Side-chain swaps in a minibinder for a bacterial phytanoyl-CoA dioxygenase

The target is a bacterial phytanoyl-CoA dioxygenase, a member of a family of iron-dependent oxygenases. The binder is a minibinder of 83 residues, built mainly from three helices. Every structure and every binding effect described here was calculated, not measured in a laboratory. Each mutant is compared with the reference, meaning the best design so far, and replaces it only if it is predicted to bind more tightly.

Target sequence: MLPVPAANIVLPAIHPAAPTLAYEKLEQGKNYWVVDDVLPNAQEVAERCFSHQAWEYGLPYQPESWPGMRFHGALLPAELAALEQRVKSLIGKDKIWMAQPPGALRLDCNVAQLVGATESSSHPHTDSRSLCRYACVIYLSPDPDPACGTSFCRLRYPNAAMGGNLVTAPYNNLLDALKVRGLPIEAWYEDLKVENVFNRMLLYKANLVHCASGYFGKELREKRLTTVFFWMAED

Starting design, the first reference: MKLTEKELKENSKDFLEWLKTPEMQLAFIKQDTQQTASKVSNKVSELYFMKGLLTKEEYDEILKEKEEYRDKVFKKYGIKNDR

Folding the sequences together gives this model.
Amino acid sequence: MLPVPAANIVLPAIHPAAPTLAYEKLEQGKNYWVVDDVLPNAQEVAERCFSHQAWEYGLPYQPESWPGMRFHGALLPAELAALEQRVKSLIGKDKIWMAQPPGALRLDCNVAQLVGATESSSHPHTDSRSLCRYACVIYLSPDPDPACGTSFCRLRYPNAAMGGNLVTAPYNNLLDALKVRGLPIEAWYEDLKVENVFNRMLLYKANLVHCASGYFGKELREKRLTTVFFWMAED
Amino acid sequence: MKLTEKELKENSKDFLEWLKTPEMQLAFIKQDTQQTASKVSNKVSELYFMKGLLTKEEYDEILKEKEEYRDKVFKKYGIKNDR
Repeated sequence: MLPVPAANIVLPAIHPAAPTLAYEKLEQGKNYWVVDDVLPNAQEVAERCFSHQAWEYGLPYQPESWPGMRFHGALLPAELAALEQRVKSLIGKDKIWMAQPPGALRLDCNVAQLVGATESSSHPHTDSRSLCRYACVIYLSPDPDPACGTSFCRLRYPNAAMGGNLVTAPYNNLLDALKVRGLPIEAWYEDLKVENVFNRMLLYKANLVHCASGYFGKELREKRLTTVFFWMAED
Repeated sequence: MKLTEKELKENSKDFLEWLKTPEMQLAFIKQDTQQTASKVSNKVSELYFMKGLLTKEEYDEILKEKEEYRDKVFKKYGIKNDR
């Protein structure tokens, strides 16, 4: 999950060649997967997250920052290992691994993230291809707003035609591909929304354009709780 | 929904010009304003939940004032607030 980039009023210079994105039709089982009741102990995991004593608050608008609060170690080692076996089976790969960013002391995987209604908004993005090929979210709010799951988006054209939805080599992210920082939500069509359901796993190819569909909650236990995972995979 | 290659090239050129329209420039301003308001919410949440430096009443009041200010900015510049 890429941090929300800092927004500026000034648009960057536009590359002379018109930017486009590649397109891949969304198909469950091919480029995204939804698995309900994914954790056998989801209520225990959610309570462990809500009871955690040492949340870290992200620094918004810095590279690789996250909104809201987070901590590493959301799933215990045996829980994570079981999840990873499920993921390998779903994507048909023998090897997945967490990238090690240069200079990082912590991996940006296996985190709990808690975000309230006003602490962020939907910002379509892709996850950096150098750090992630598959991303995964498990929704763990006990009483979620179902509308606040995850949206997959396609680039909007002014004539209402729908454009591309993914970043491919040689580009690492949307900024590389489009040369425009942080296109507002009005530049996108929602192609598909996966609803927020307690103990639902959403797994997807990380280069697809996506965002949280929304946020909810004011009190800490009412907020949008997710666990988030990023993996590289063999090609 | 498939477009021909010619249509894609034409739409891409029109897309770049569309980003320059007043409508889309207001969309960028709206996004920037929302992100700025979100910075306040994140900081106030840190001060209240993590550092214990605010009472609940102070926390609630700052959030309310932030929302009221954002709504006033949106109204003043004709920016529609869609939540």

The binder sits against several separate pieces of the target. One is the proline-rich stretch near the target's start, from L2 to T20. Next to it are the strand residues R156, Y157 and P158 and the segment from V180 to A187, which mixes greasy residues with the acidic E186. Further along lie Y57, G68 and M69, the loop around T118 and E119, and a patch formed by K218, E219, L220 and K223. Helix 1 of the binder mostly faces the strand and the proline-rich stretch, helix 2 runs across most of the site, and helix 3 adds contacts at the edges.

1. The first mutant carries F28I, in helix 2. In the reference, F28 presses against the target's L11, L183 and P184. The swap keeps the position greasy but replaces a flat aromatic ring with a smaller, branched chain. The mutant is predicted to bind much more weakly, so F28 stays. The model no longer places the binder reliably, and no new contacts can be read. Probably isoleucine fills the space between these three residues less well than the ring.

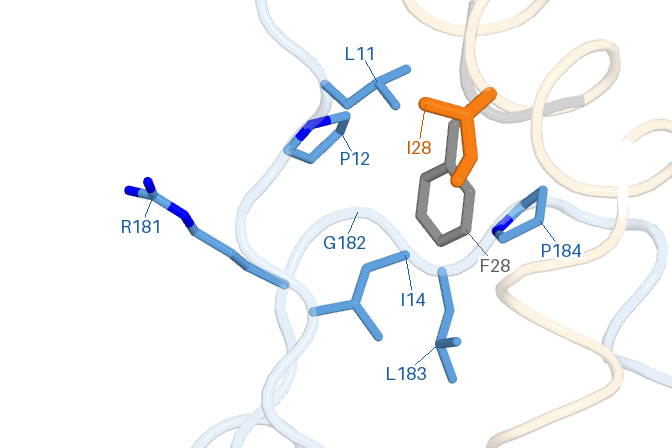
Close-up of F28I, with the old side chain in gray, the new one in orange and target residues including L11, L183 and P184 in blue. Each close-up shows one of several predicted models, with close polar atoms joined by dashes; a bond that most other predictions lack is treated as absent in the text.

2. This mutant joins two swaps, W18L + K30F. W18, in helix 1, lies against the target's R156, P158 and A187. K30, in helix 2, forms a salt bridge with the target's E186. Leucine is smaller than tryptophan, and phenylalanine carries no charge. Together the swaps are predicted to bind much more weakly, and the reference is kept. The binder's placement becomes unreliable. Losing the positive charge opposite E186 may contribute, but the pair was tried only together, so neither swap can be singled out.

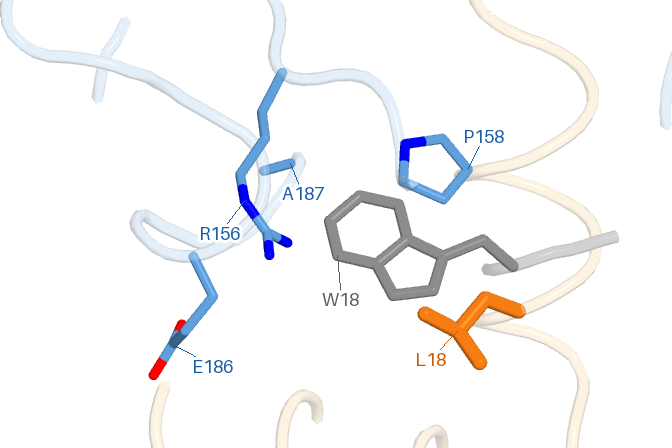
Close-up of W18L, laid onto the earlier design's pose, near the target's R156, P158 and A187.

3. Next comes L8I, in helix 1. L8 only grazes the target's Y157, and isoleucine is a greasy side chain of the same size. The mutant is predicted to bind about as tightly as the reference, which stays in place. I8 lightly touches the target's P19 instead. Elsewhere, F15 loses its contact with P158, F28 with L11 and I29 with I9. The small effect is plausible for so similar a side chain at the rim of the interface.

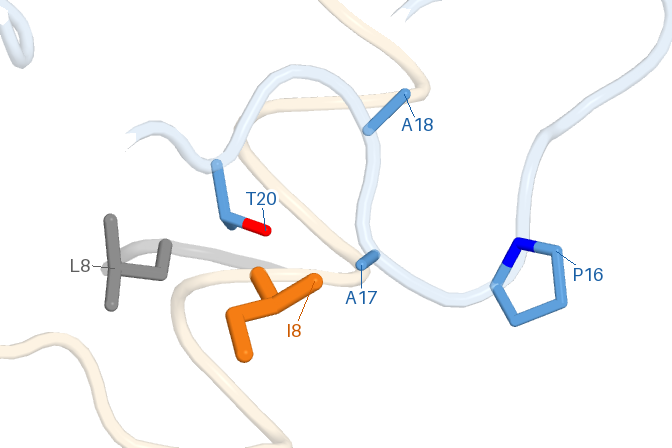
Close-up of L8I, with the old binder laid onto the new pose, near the target's P16, A17, A18 and T20.

4. F49Y, in helix 2, adds a hydroxyl group to an aromatic ring. In the reference, F49 rests on the target's L220 and K223. Predicted binding is much the same, so F49 is retained. Y49 still packs on L220 and now hydrogen-bonds to the backbone of K218 and L220. Binder residue M24 also gains A187, while F15 loses P158 and F28 loses L11. The new polar contacts may be offset by those losses.

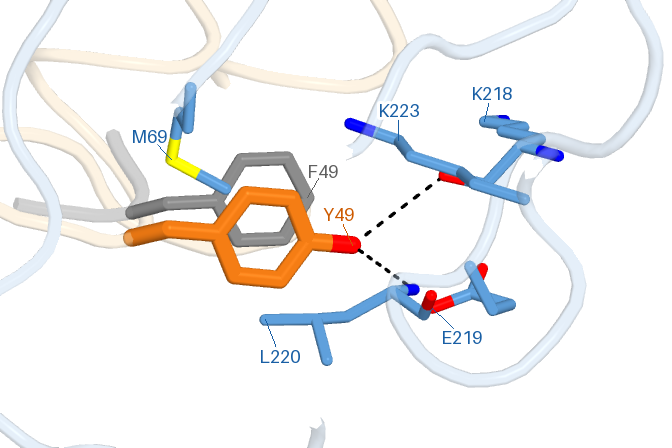
Close-up of F49Y near the target's K218, L220 and K223.

5. The swap here is M24E, in helix 2. M24 is a greasy side chain lying against the target's P184 and E186, and glutamate would bring a negative charge to the same place. This mutant is predicted to bind far more weakly than the reference, which is unchanged. No dependable new contacts emerge. A likely reason is repulsion, since the new acid would sit near the target's own acidic E186.

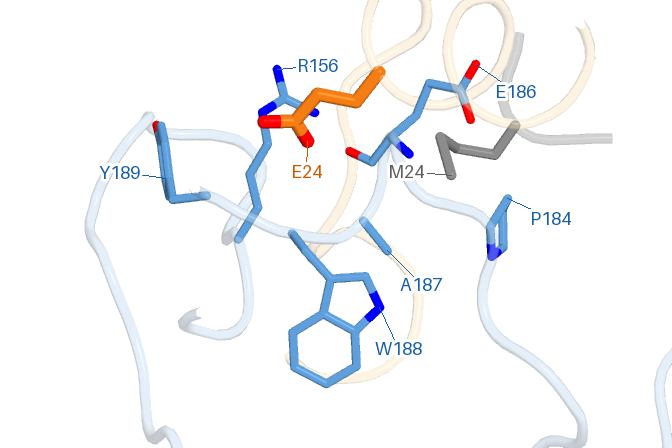
Close-up of M24E, laid onto the earlier design's pose, near the target's P184, E186 and A187.

6. S45Y places a large aromatic side chain where helix 2 has a small one. S45 packs on the target's Y57 and hydrogen-bonds to E119. The outcome is a much weaker predicted interaction, and S45 is kept. The model cannot settle the mutant against the target. Tyrosine is probably too bulky for the space that serine occupies.

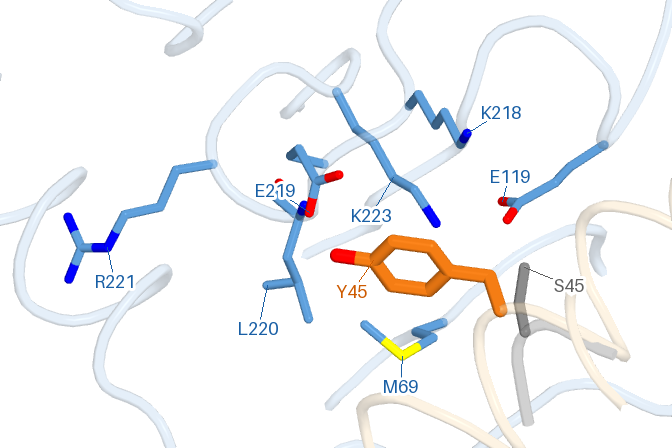
Close-up of S45Y, laid onto the earlier design's pose, near the target's E119, L220 and K223.

7. N42K is also in helix 2. N42 touches the target's Y57 and hydrogen-bonds to the backbone of G68 and E119. Lysine is longer and positively charged. The mutant is predicted to bind much more weakly, leaving the reference as it was. Its position on the target is no longer trustworthy, so the fate of those hydrogen bonds is unknown. The longer side chain may simply not fit where asparagine did.

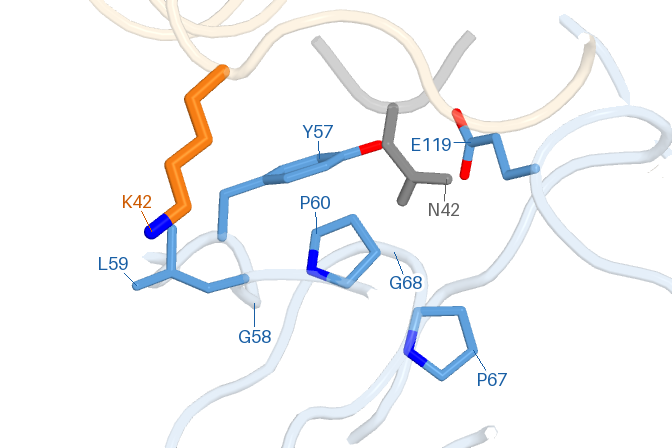
Close-up of N42K, laid onto the earlier design's pose, near the target's Y57, G68 and E119.

8. Q35F, again in helix 2, trades a polar side chain for a greasy ring. Q35 packs on the target's H123 and hydrogen-bonds to it. Predicted binding is roughly level with the reference, so Q35 remains. F35 finds no lasting partner on the target. Around it, N11 loses its hydrogen bond to N159, but D14 gains one to the same residue; M24 picks up A187, while I29 lets go of I9 and N42 of Y57. The H123 contact seems to contribute little on balance.

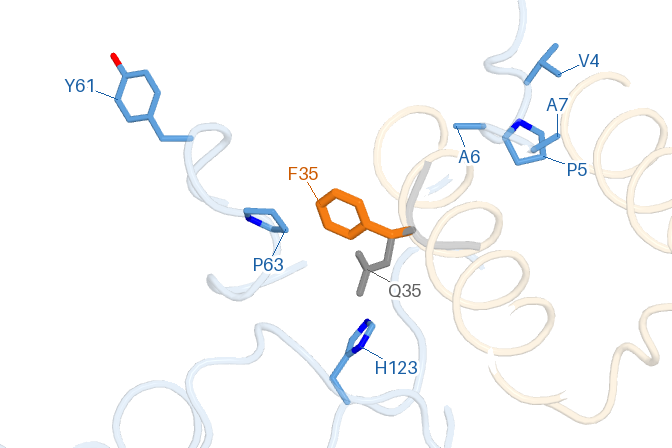
Close-up of Q35F near the target's H123.

9. K20N sits toward the end of helix 1. K20 makes only a glancing contact with the target's I14, and asparagine is shorter and uncharged. This mutant is predicted to bind more tightly, and it becomes the new reference, carrying N20 forward. N20 itself only brushes the target's L11, and F15 loses its contact with P158. These contacts do not explain the gain.

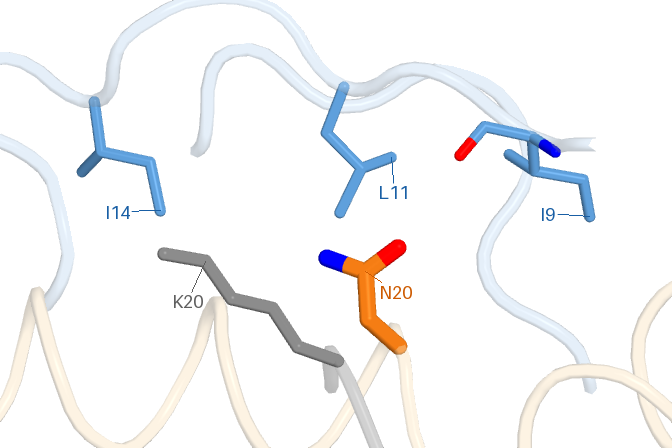
Close-up of K20N near the target's I9, L11 and I14.

10. T55S is in the loop between helices 2 and 3, where T55 has no steady contact with the target. Serine keeps the hydroxyl and drops a methyl group. The mutant is predicted to bind about equally well, so T55 stays. S55 has no steady target contact either, which fits the lack of effect.

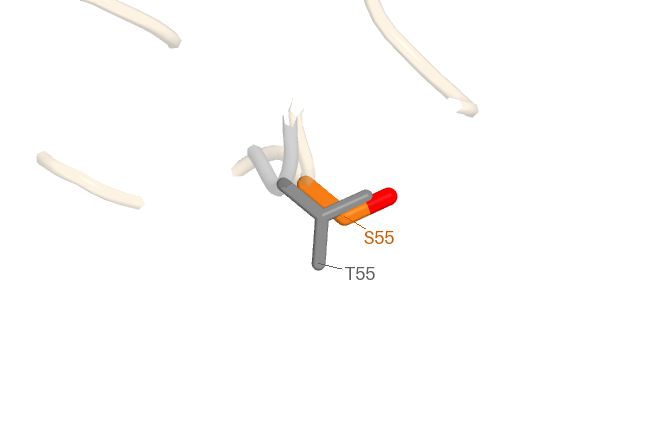
Close-up of T55S, with no target residue close enough to be drawn.

11. S38V returns to helix 2. S38 packs on the target's E119 and hydrogen-bonds to the backbone of T118. Valine is only slightly larger, but it is greasy. The mutant is predicted to bind much more weakly, and the reference stands. The model gives no dependable placement. Valine's side chain cannot form a hydrogen bond, so the loss of the one to T118 is a likely cause.

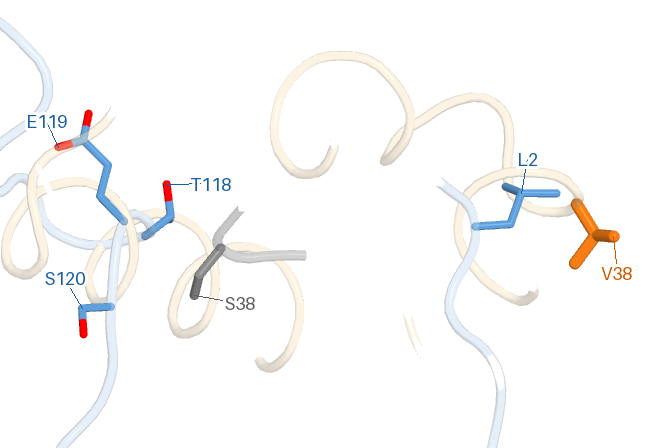
Close-up of S38V, laid onto the earlier design's pose, near the target's T118, E119 and S120.

12. L19S, in helix 1, puts a small polar side chain in place of a greasy one. L19 packs on the target's L11 and L183. Predicted binding falls sharply, and L19 is kept. S19 makes no steady contact with the target. Other contacts vanish too: L16 with I14, Y59 with K218 and Y69 with L2. New ones, from D14 to P158 and from K66 to T118, do not make up for this. Serine is probably too small and polar to replace leucine beside two target leucines.

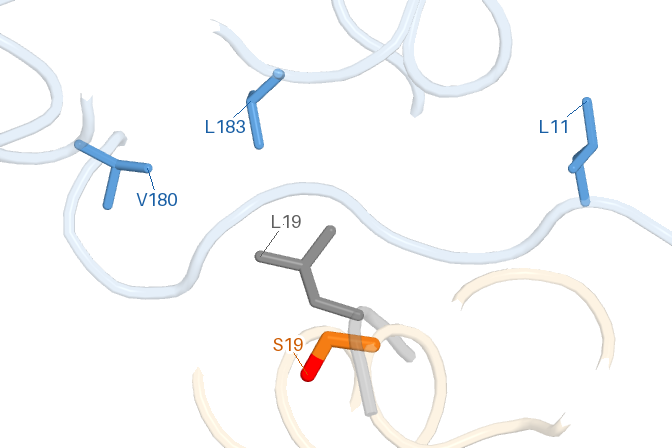
Close-up of L19S near the target's L11, V180 and L183.

13. N11V is near the start of helix 1, where N11 lies against the target's Y157. Valine is greasy and cannot hydrogen-bond through its side chain. The mutant is predicted to bind much more weakly, so the reference does not change. The binder's placement is again unreliable. In the reference N11 shows only packing on Y157, and that alone does not explain so large a drop.

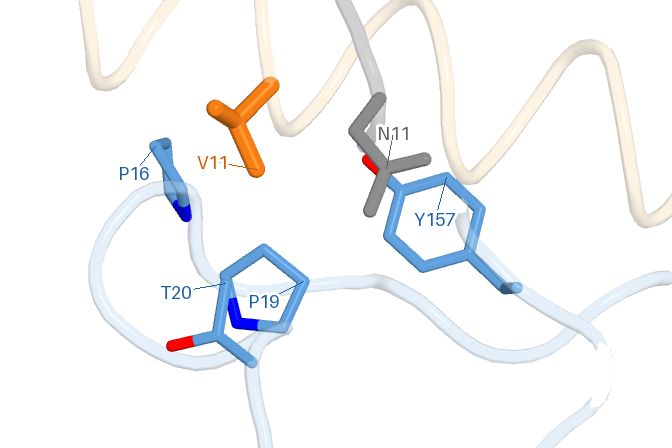
Close-up of N11V near the target's P16, P19, T20 and Y157.

14. Two swaps in helix 2 come together, N42S + E46F. N42 packs on the target's Y57 and E119 and hydrogen-bonds to the backbone of G68 and E119. E46 packs on Y57. One swap shortens a polar side chain; the other turns an acid into an aromatic ring. The pair is predicted to bind more tightly and becomes the new reference, with both swaps carried forward. S42 keeps Y57 and the hydrogen bond to the backbone of G68, while F46 now covers E56, Y57 and M69. S12 gains a hydrogen bond to the backbone of P16, Q35 one to H123, and S38 packs on S120. In return, S41 loses its contacts with T118, and Y59 loses K218. The wider greasy contact at F46 may help, but this mutant cannot divide the credit.

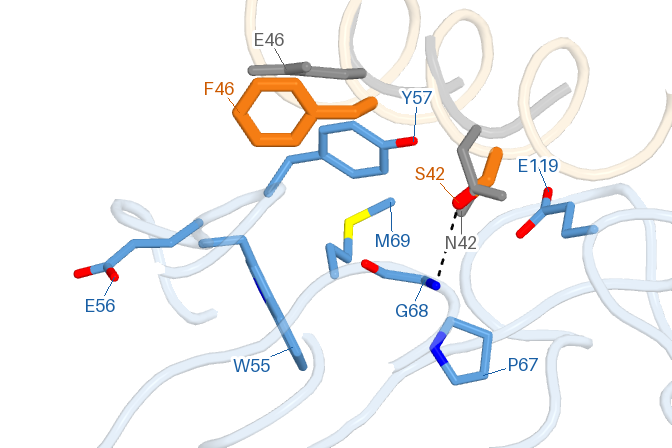
Close-up of N42S + E46F near the target's E56, Y57, G68, M69 and E119.

15. K43A trims a long, charged side chain in helix 2 down to a single methyl group. K43 packs on the target's Y57. The mutant is predicted to bind much more weakly, and K43 remains. No reliable contacts can be read for A43. Alanine is probably too short to replace lysine's contact with Y57.

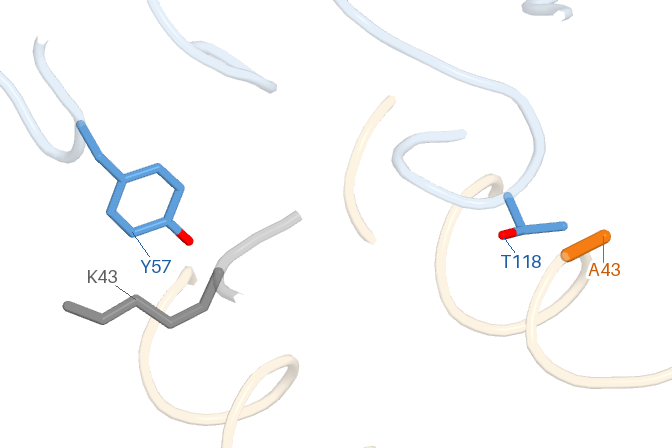
Close-up of K43A, laid onto the earlier design's pose, near the target's Y57 and T118.

16. I29F + S41P changes two more helix 2 positions. I29 packs on the target's I9, and S41 packs on E119. The first swap enlarges a greasy side chain, and the second puts proline within a helix. The double mutant is predicted to bind much more weakly, so neither swap is carried forward. The model loses a dependable placement. Proline commonly disrupts helices and may be to blame, but the two swaps were not separated.

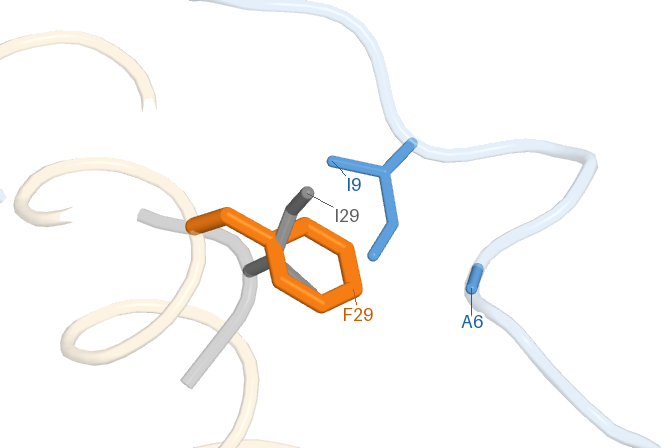
Close-up of I29F, laid onto the earlier design's pose, near the target's A6 and I9.

17. Y69F + Y77P moves to helix 3. Y69 packs on the target's L2, P3, V4 and P5, while Y77 only skims A6 and A7. The first swap removes just a hydroxyl, and the second again places proline in a helix. The pair is predicted to bind far more weakly, and the reference keeps both tyrosines. Its placement cannot be trusted. Helix disruption by P77 is a plausible cause, though Y69F has not been cleared.

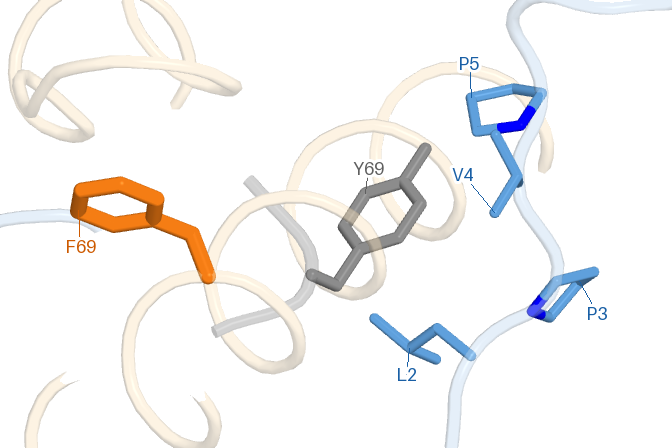
Close-up of Y69F, laid onto the earlier design's pose, near the target's L2, P3, V4 and P5.

18. D32E + F46H combines a slightly longer acid with a different aromatic ring, both in helix 2. D32 lightly touches the target's P5 and I9, and F46 packs on E56, Y57 and M69. Predicted binding is about the same, so D32 and F46 stay. E32 packs on P5. H46 keeps all three of F46's partners and adds a hydrogen bond to the backbone of W55. S41 regains T118, and S42 hydrogen-bonds to the backbone of E119, but S12 loses P16 and F49 loses K223. Both side chains at position 46 are aromatic, which may be why the contact survives.

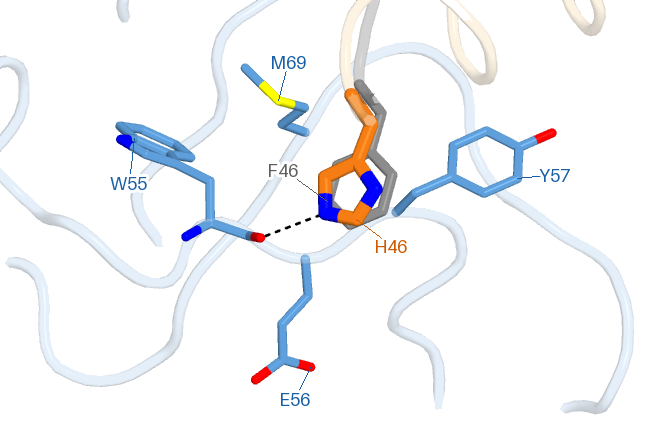
Close-up of F46H near the target's W55, E56, Y57 and M69.

The best design is therefore the starting binder with K20N, N42S and E46F, and it is predicted to bind much more tightly than the start.

Final design: MKLTEKELKENSKDFLEWLNTPEMQLAFIKQDTQQTASKVSSKVSFLYFMKGLLTKEEYDEILKEKEEYRDKVFKKYGIKNDR

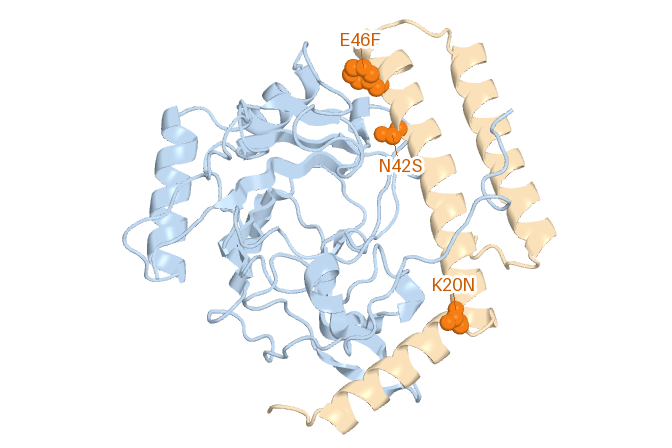
The whole final complex, with the target in pale blue, the binder in pale orange and the side chains that differ from the start as orange spheres.

What does this target want from a binder? Around its L11, L183 and P184, the predictions favor large greasy side chains: phenylalanine at binder position 28 and leucine at 19. Methionine suits position 24, where an acid would meet the target's E186. The salt bridge from K30 to E186 and the broad contact of W18 remain in the final design, but they were changed only together, so their separate worth is open.

Along the middle of helix 2, the predictions favor small polar side chains facing the target's T118, E119 and G68. Serine is preferred to valine at 38 and to tyrosine at 45. Position 42 does poorly with lysine, while serine there appears in an improved pair. Beside the target's Y57, lysine at 43 is favored over alanine. An aromatic side chain at 46 looks promising against E56, Y57 and M69, though both rings tried there arrived alongside another swap.

Some positions are more forgiving. Position 49 accepts phenylalanine or tyrosine, and the single swaps tried at 8, 35 and 55 changed little. Asparagine is favored at 20 and at 11, for reasons the contacts leave unclear.

The predictions advise against an acid near E186, bulk at 45, and the loss of greasy contact at 19. Proline within the helices is also best avoided, with the caution that it was only tried alongside other swaps.